The target was super-infection exclusion protein B from Gammaproteobacteria.

Target sequence: IKMQNDKVRSVIQNLTEEQSMVLCAALNEGRKYVVTSKQFPYISELIELGVLNKTFSRWNGKHILFPIEDIYWTELVASYDPYNIEIKPRPRSK

Starting antibody Fv, with heavy (HC) and light (LC) chains each numbered sequentially: VH: QVQLVQSGAEVKKPGASVKVSCKASGYTFTDATMNWVRQAPGQGLEWIGVIIIALELIWLDQKFKDRVTITVDKSTSTAYMELSSLRSEDTAVYYCARSYFDDPAFDYWGQGTLVTVSS VL: EIVLTQSPATLSLSPGERATLSCRASESLLNDGENFLNWFQQKPGQPPKLLIHAASTLASGVPSRFSGSGSGTDFTLTISSLEPEDFAVYFCQQTFVVPWTFGGGTKVEIK

Structure prediction before any mutation:
């Protein structure tokens, strides 16, 4: 649990601006999935990091829905600043 | 000029595998998807699956999920579909067809590859 | 899985006549004002050729005698005046929900 939580916070802390924008779109709408239309490189990166779930993705029309993994969603919600539309990583061990 | 050129006809025995290639030219391969569709003699069209090439993300019709492998070689702009454990009912023309994930019109098709499975 | 039912199975007509082909979906194909329904023409020994996408948008190079209409679950392909080269099989296809599916086809044949 502790080692997994430290990994999750490390991944979130090191998100690129583009990766964060993708996740902020989902957070801003309160939806536990990312909807892709044009952001393939960042979607691929988030899948590799384990933030997005490739196996349970769903393709509807021109949209693919990638579920956000529960362990990441919990920390992302806690870290999200809806006023500034940004993810502010939380300090470790607080 | 968009072009999809498929590998040649194959004759196979039941239980064998076949791998059909589809070489793309005239567009940016990784921007698109590649679909695989088959048509048995005198029958309609049956969608097999699709790959979103940039993500290498694959969807298959459930009836094929244990027997079909879809892959790409980005360096040669070539898509592949391999069907294993062939049966006589797998005799069909196999097509590749391009689309885009956000514009799912199948606008260009390969010429087709006849796969004959004879006992 | 979305089932597409085409009717009639065979349409026997003469050149110059109007052809009306029906495609009915088991679920709505409409999303955000767009219908995810394509129409294809296929002649023997050839791959399918895209005629219409998004229910009503004519594909590049397709003659204007072809038109698509309908929304939701009921769709129609119309050929206003049949030419000799239009005698072929026509398929509808949905690309809304994977697995994508085709209708069974309508054969348009010379009377």
């Amino acid at each position: 649990i502790k080692m997994q939580n430290d990994k999750v916070r490390s991944v979130i802390q090191n998100l690129t601006e583009e990766q964060s924008m993708v996740l902020c779109a989902a957070l801003n709408e309160g939806r536990k999935y990312v909807v892709t239309s044009k952001q393939f490189p960042y979607i691929s990166e988030l899948i590799e990091l384990g933030v997005l779930n490739k196996t349970f993705s769903r393709w509807n029309g021109k949209h693919i829905l990638f579920p956000i993994e529960d362990i990441y969603w919990t920390e992302l919600v806690a870290s999200y600043d809806p006023y500034n539309i940004e993810i502010k990583p939380r300090p470790r061990s607080k | 000029q968009v072009q999809l050129v498929q590998s040649g006809a194959e004759v196979k025995k039941p239980g064998a595998s076949v791998k059909v290639s589809c070489k793309a030219s005239g567009y940016t391969f990784t921007d698109a998807t590649m679909n695989w569709v088959r048509q048995a003699p005198g029958q309609g069209l049956e969608w097999i699956g699709v790959i979103i090439i940039a993500l290498e993300l694959i969807w298959l019709d459930q009836k094929f999920k244990d027997r079909v492998t879809i892959t790409v070689d980005k360096s040669t702009s070539t898509a592949y579909m391999e069907l294993s454990s062939l049966r006589s009912e797998d005799t069909a023309v196999y097509y590749c067809a391009r689309s885009y994930f956000d514009d799912p019109a199948f606008d260009y098709w390969g010429q087709g590859t006849l796969v004959t499975v004879s006992s | 899985e979305i089932v597409l039912t085409q009717s009639p199975a065979t349409l026997s007509l003469s050149p110059g006549e109007r052809a009306t082909l029906s495609c009915r979906a088991s679920e709505s194909l409409l999303n955000d004002g767009e219908n995810f329904l394509n129409w294809f023409q296929q002649k023997p020994g050839q791959p399918p050729k895209l005629l219409i996408h998004a229910a009503s948008t004519l594909a590049s190079g397709v003659p204007s005698r072809f038109s698509g209409s309908g929304s939701g679950t009921d769709f129609t392909l119309t050929i206003s005046s049949l030419e000799p080269e239009d005698f072929a099989v026509y398929f509808c296809q949905q690309t809304f929900v994977v697995p994508w599916t085709f209708g069974g086809g309508t054969k348009v044949e010379i009377k």

Every structure and binding outcome here was computed, and none was measured.

The first variant combined HC p.Ile52Phe with HC p.Leu55Tyr and was predicted to bind far worse than the starting design. In CDR-H2, Ile52 had rested against target Trp59 and Ile64, and Leu55 against target Phe40 and Ser44. With both enlarged, the antibody could not be placed reliably. Crowding was plausible, but neither mutation could be blamed alone.

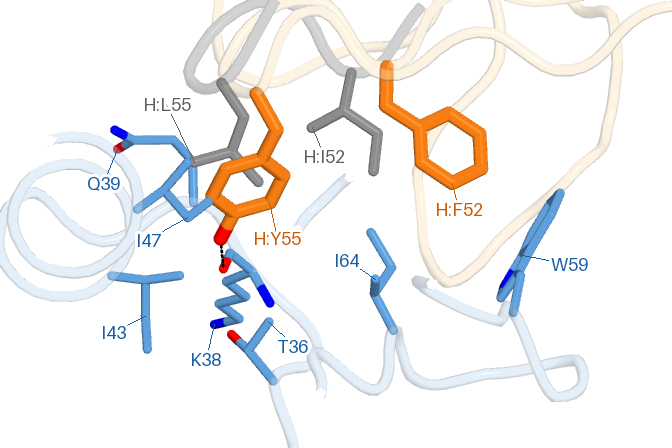
HC p.Ile52Phe and p.Leu55Tyr, with old side chains gray and new ones orange, near target Gln39, Ile43, Trp59 and Ile64 in blue. In every panel, a dashed line is a polar contact in that particular model; the description keeps to bonds found in a majority of the models.

LC p.Phe96Leu, in CDR-L3, scored about level with the parent, still the starting design, and was not kept. The phenylalanine had lain against target Asn60 and Gly61, sharing a main-chain hydrogen bond with the latter, whereas leucine only grazed Gly61. The ring apparently contributed little on balance.

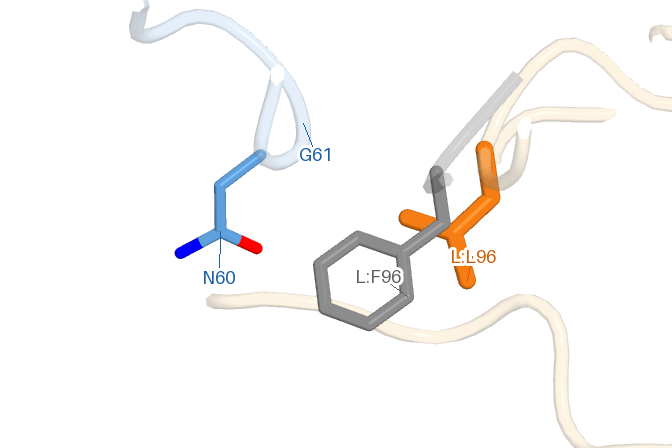
LC p.Phe96Leu beside target Asn60 and Gly61.

With HC p.Leu55Lys and LC p.Thr95Ser, the modelled interaction got much weaker. HC Leu55 had covered target Phe40 and Ser44, while LC Thr95 had scarcely reached Gly61. The variant gave no dependable arrangement to inspect, so the cost of putting a charge where leucine had packed remained a conjecture.

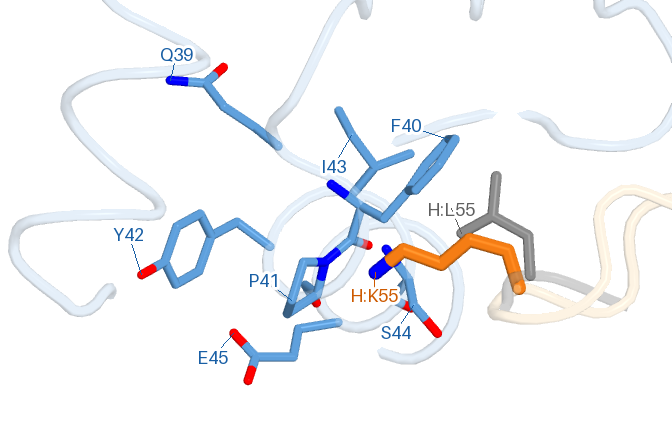
HC p.Leu55Lys laid onto the parent's pose, alongside target Gln39 through Glu45.

HC p.Ile52Ala together with HC p.Ala54Ser was predicted to boost binding, and this variant became the parent. HC Ala52 gave up target Trp59 and Ile64 and just brushed Gln39. HC Ser54, replacing an alanine with no steady partner, lay against Gln39 and made a backbone hydrogen bond to it. HC Asp31, Ala32 and Ile53 gained backbone hydrogen bonds to the same glutamine. This network seemed to outweigh the packing lost between HC Leu55 and target Ser44, HC Trp59 and target Ser57, and HC Phe101 and target Phe40. A smaller residue 52 may have let the loops close around the glutamine's amide, though the two mutations were not tested separately.

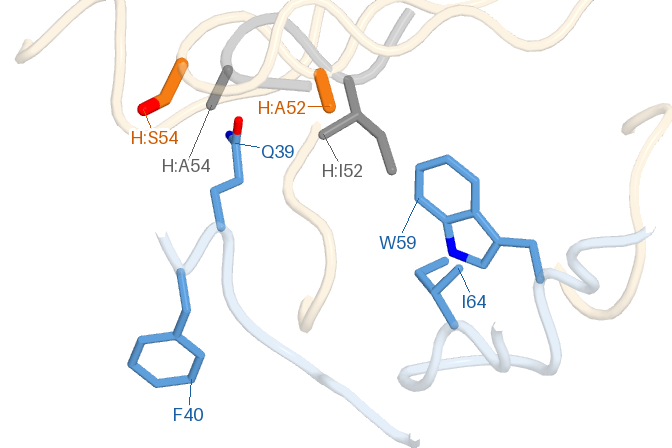
HC p.Ile52Ala and p.Ala54Ser with target Gln39, Phe40, Trp59 and Ile64.

LC p.Trp100His scored above that parent and was carried forward. Both rings leaned on target Trp59 from CDR-L3, and the contacts changed elsewhere. HC Leu55 picked up target Ser44 and Phe66 and a backbone hydrogen bond to Lys54. Meanwhile HC Leu57 left target Ile47, and HC Trp59 lost target Phe66 and a hydrogen bond to Ser57. The smaller ring perhaps allowed the whole Fv to settle differently.

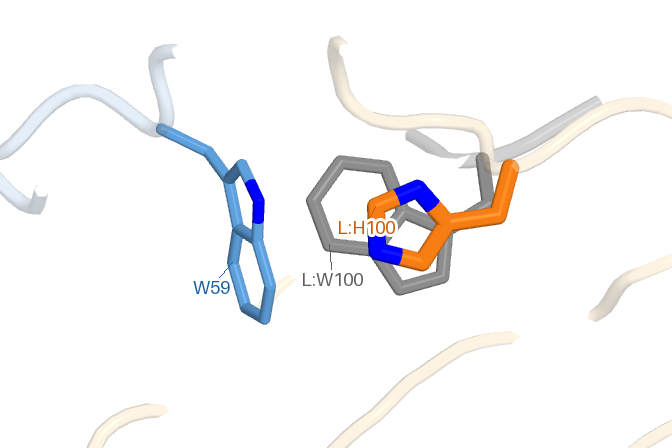
LC p.Trp100His next to target Trp59.

Pairing HC p.Leu57Pro with LC p.Phe96Met was predicted to diminish binding sharply. HC Leu57 had sat against target Lys54 and Phe66, and LC Phe96 against Asn60 and Gly61, but the new contacts were too uncertain to read. Since LC position 96 had tolerated leucine, suspicion fell on the proline, which restricts the backbone and removes its amide hydrogen.

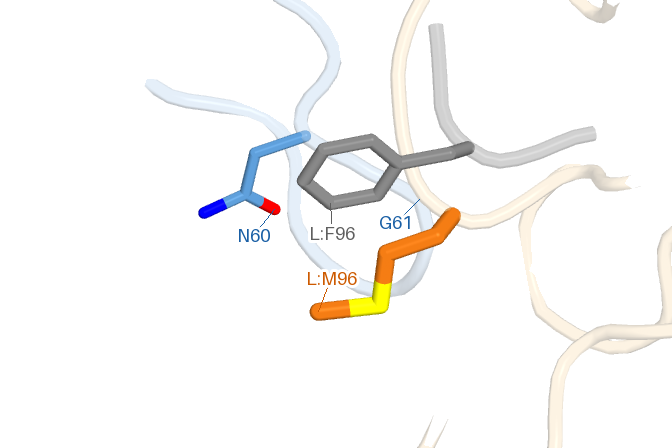
LC p.Phe96Met beside target Asn60 and Gly61.

A variant carrying HC p.Leu55Arg and LC p.Phe36Trp scored far below the parent. HC Leu55 had by now been nestled among target Gln39, Ile43, Ser44 and Phe66, while LC Phe36 in CDR-L1 had covered Gly61 and Lys62. No trustworthy complex emerged. A charge in a partly hydrophobic site, an oversized ring against the target loop, or both could have been responsible.

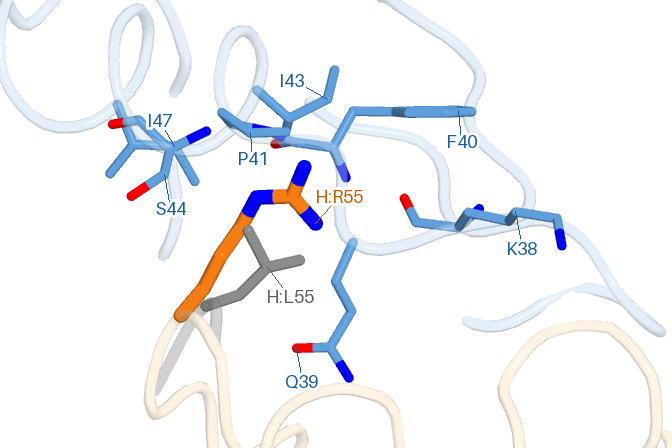
HC p.Leu55Arg laid onto the parent's pose, near target Gln39, Ile43, Ser44 and Ile47.

LC p.Thr95Ala left the modelled interaction essentially unchanged and was not kept. Threonine and alanine both only skimmed target Trp59 and Gly61, suggesting that the hydroxyl had little to do there.

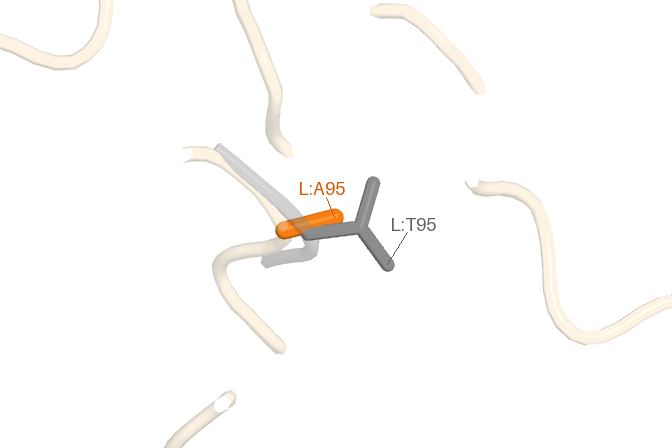
LC p.Thr95Ala, with no target residue close enough to be drawn.

HC p.Ala52Pro was predicted to bind far worse than the parent. Proline pressed more fully against target Gln39 than alanine had. HC Val50 also gained contact with target Trp59, and HC Ile58 and Trp59 engaged target Lys54. However, HC Leu55 lost target Ser44, Phe66 and its backbone hydrogen bond to Lys54. The rigid ring probably reshaped CDR-H2 at a cost the added contacts could not repay.

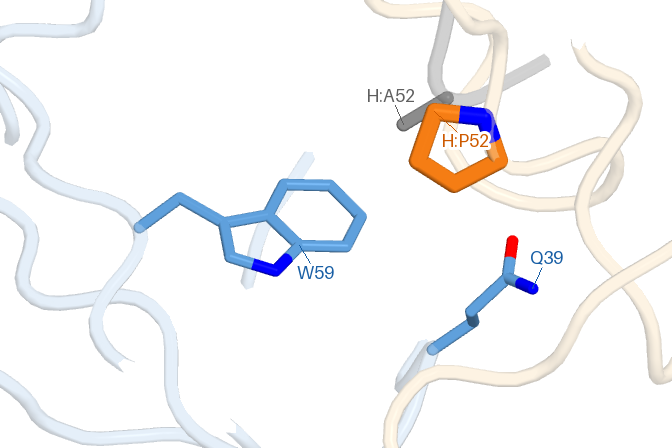
HC p.Ala52Pro with target Gln39 and Trp59.

At the same position, HC p.Ala52Gly scored on a par with the parent, which was retained. Like alanine, glycine hardly met target Gln39. HC Leu57 gained target Ile64, while HC Leu55, Trp59 and Phe101 lost target Phe66, Ile64 and Ser37, respectively. Position 52 seemed to serve mainly by leaving room without constraining the loop.

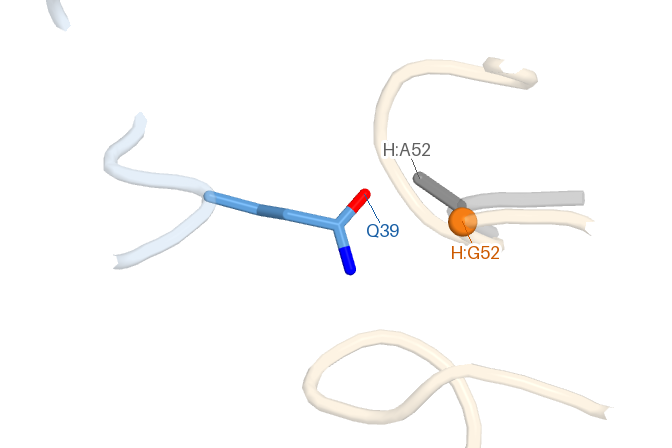
HC p.Ala52Gly near target Gln39.

When HC p.Leu57Arg was joined by LC p.Val97Ile, the modelled interaction got far weaker. HC Leu57 had lain across target Lys54 and Phe66, whereas LC Val97 had only just reached target Trp59. The variant's placement was too doubtful to interpret. Arginine was the likelier cause, since it would have brought a positive charge beside a lysine and onto a hydrophobic patch.

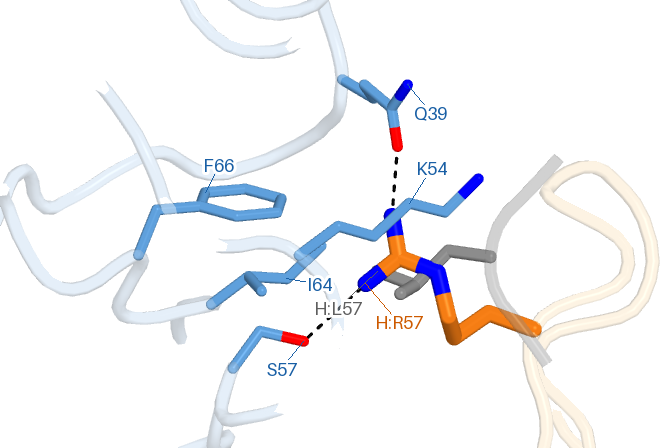
HC p.Leu57Arg near target Lys54, Ser57, Ile64 and Phe66.

HC p.Ser54Gln with HC p.Phe101Leu was predicted to bind worse. HC Gln54 kept the serine's packing and backbone hydrogen bond with target Gln39. In CDR-H3, Leu101 met target Ser37, Lys38, Gln39, Trp59 and Ile64, just as phenylalanine had. The contacts therefore did not explain the decline, although leucine may have filled that space less snugly than a flat ring.

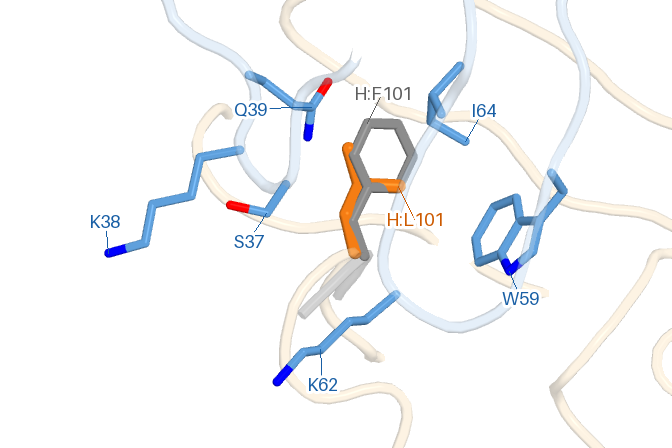
HC p.Phe101Leu among target Ser37, Lys38, Gln39, Trp59 and Ile64.

HC p.Ser54Thr made no appreciable difference to predicted binding, and serine stayed. Threonine held target Gln39 in the same way, though HC Leu55 lost its backbone hydrogen bond to target Lys54. The site appeared to have room for an extra methyl group but no particular use for it.

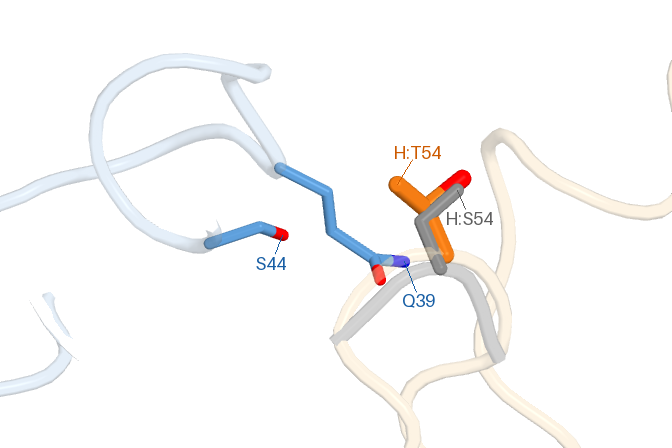
HC p.Ser54Thr with target Gln39 and Ser44.

The combination of HC p.Leu55Tyr and LC p.Glu34Tyr scored below the parent. HC Tyr55 kept the leucine's partners, added target Ile47 and Ile64, and hydrogen-bonded to the backbone of target Lys38 and Phe40. HC Val50 also gained target Trp59. Against that, HC Asp31 lost its bond to target Gln39, and HC Phe101 came away from target Ser37 and Lys38. In CDR-L1, the salt bridge from Glu34 to target Lys62 gave way to simple packing. Losing the charge pair, displacing neighbouring loops, or both may have outweighed the new contacts.

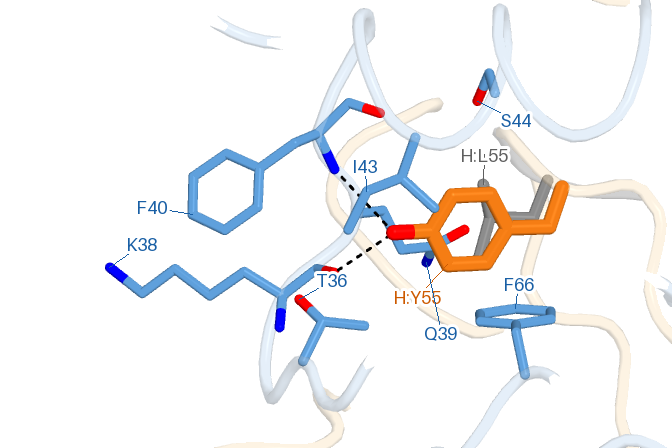
HC p.Leu55Tyr near target Lys38, Gln39, Phe40, Ile43, Ser44 and Phe66.

With LC p.Phe96Gln, the modelled interaction got stronger, and the mutation was kept. Glutamine shed the ring's packing against target Asn60 and Gly61 but preserved the main-chain hydrogen bond to Gly61, which leucine had lost in the earlier background. LC Asn31 also gained a hydrogen bond to target Asn60. A slimmer, polar side chain plausibly suited this turn and let CDR-L1 approach it.

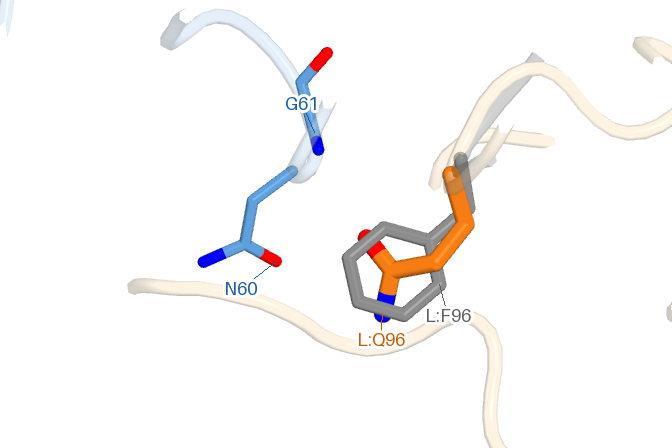
LC p.Phe96Gln beside target Asn60 and Gly61.

That variant was the best overall, carrying HC p.Ile52Ala, HC p.Ala54Ser, LC p.Phe96Gln and LC p.Trp100His. It was predicted to bind far better than the starting design, with a confidently modelled interface.

Final antibody Fv: VH: QVQLVQSGAEVKKPGASVKVSCKASGYTFTDATMNWVRQAPGQGLEWIGVIAISLELIWLDQKFKDRVTITVDKSTSTAYMELSSLRSEDTAVYYCARSYFDDPAFDYWGQGTLVTVSS VL: EIVLTQSPATLSLSPGERATLSCRASESLLNDGENFLNWFQQKPGQPPKLLIHAASTLASGVPSRFSGSGSGTDFTLTISSLEPEDFAVYFCQQTQVVPHTFGGGTKVEIK

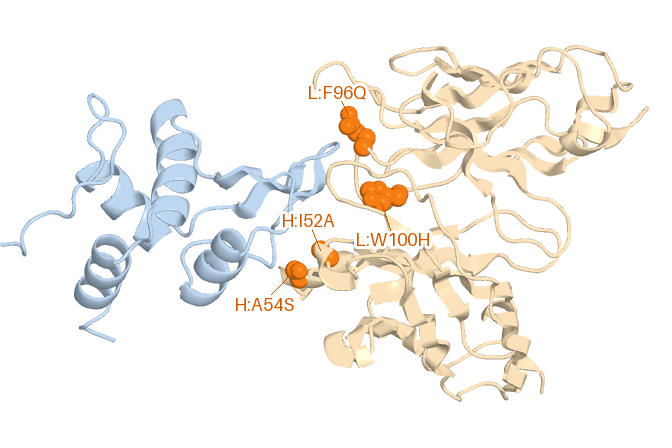
The whole final complex, with the target pale blue, the antibody pale orange and the side chains that differ from the start as orange spheres.

Taken together, the predictions favored a binder that surrounded target Gln39 with backbone hydrogen bonds from HC residues 31, 32 and 53 through 55. That went with alanine or glycine at HC 52 and serine or threonine at HC 54. The hydrophobic contacts came from HC Leu55 against the target helix at Ile43 and Ser44, HC Leu57 against target Lys54 and Phe66, and the aromatic HC Trp59 and Phe101 against target Trp59 and Ile64. In the light chain, they favored histidine over tryptophan at 100, facing target Trp59, and glutamine at 96, with its main chain bonded to target Gly61. Acidic residues at LC 34 and HC 102 paired with target Lys62 and Lys38, respectively.

The clearest thing to avoid was proline at HC 52. The predictions also went against phenylalanine there, positive charge at HC 55 or 57, tyrosine at HC 55, proline at HC 57, tryptophan at LC 36, glutamine at HC 54, leucine at HC 101 and tyrosine at LC 34, though each of these was tried only alongside another mutation. On the whole, they favored leaving the loops room to make hydrogen bonds over adding bulk.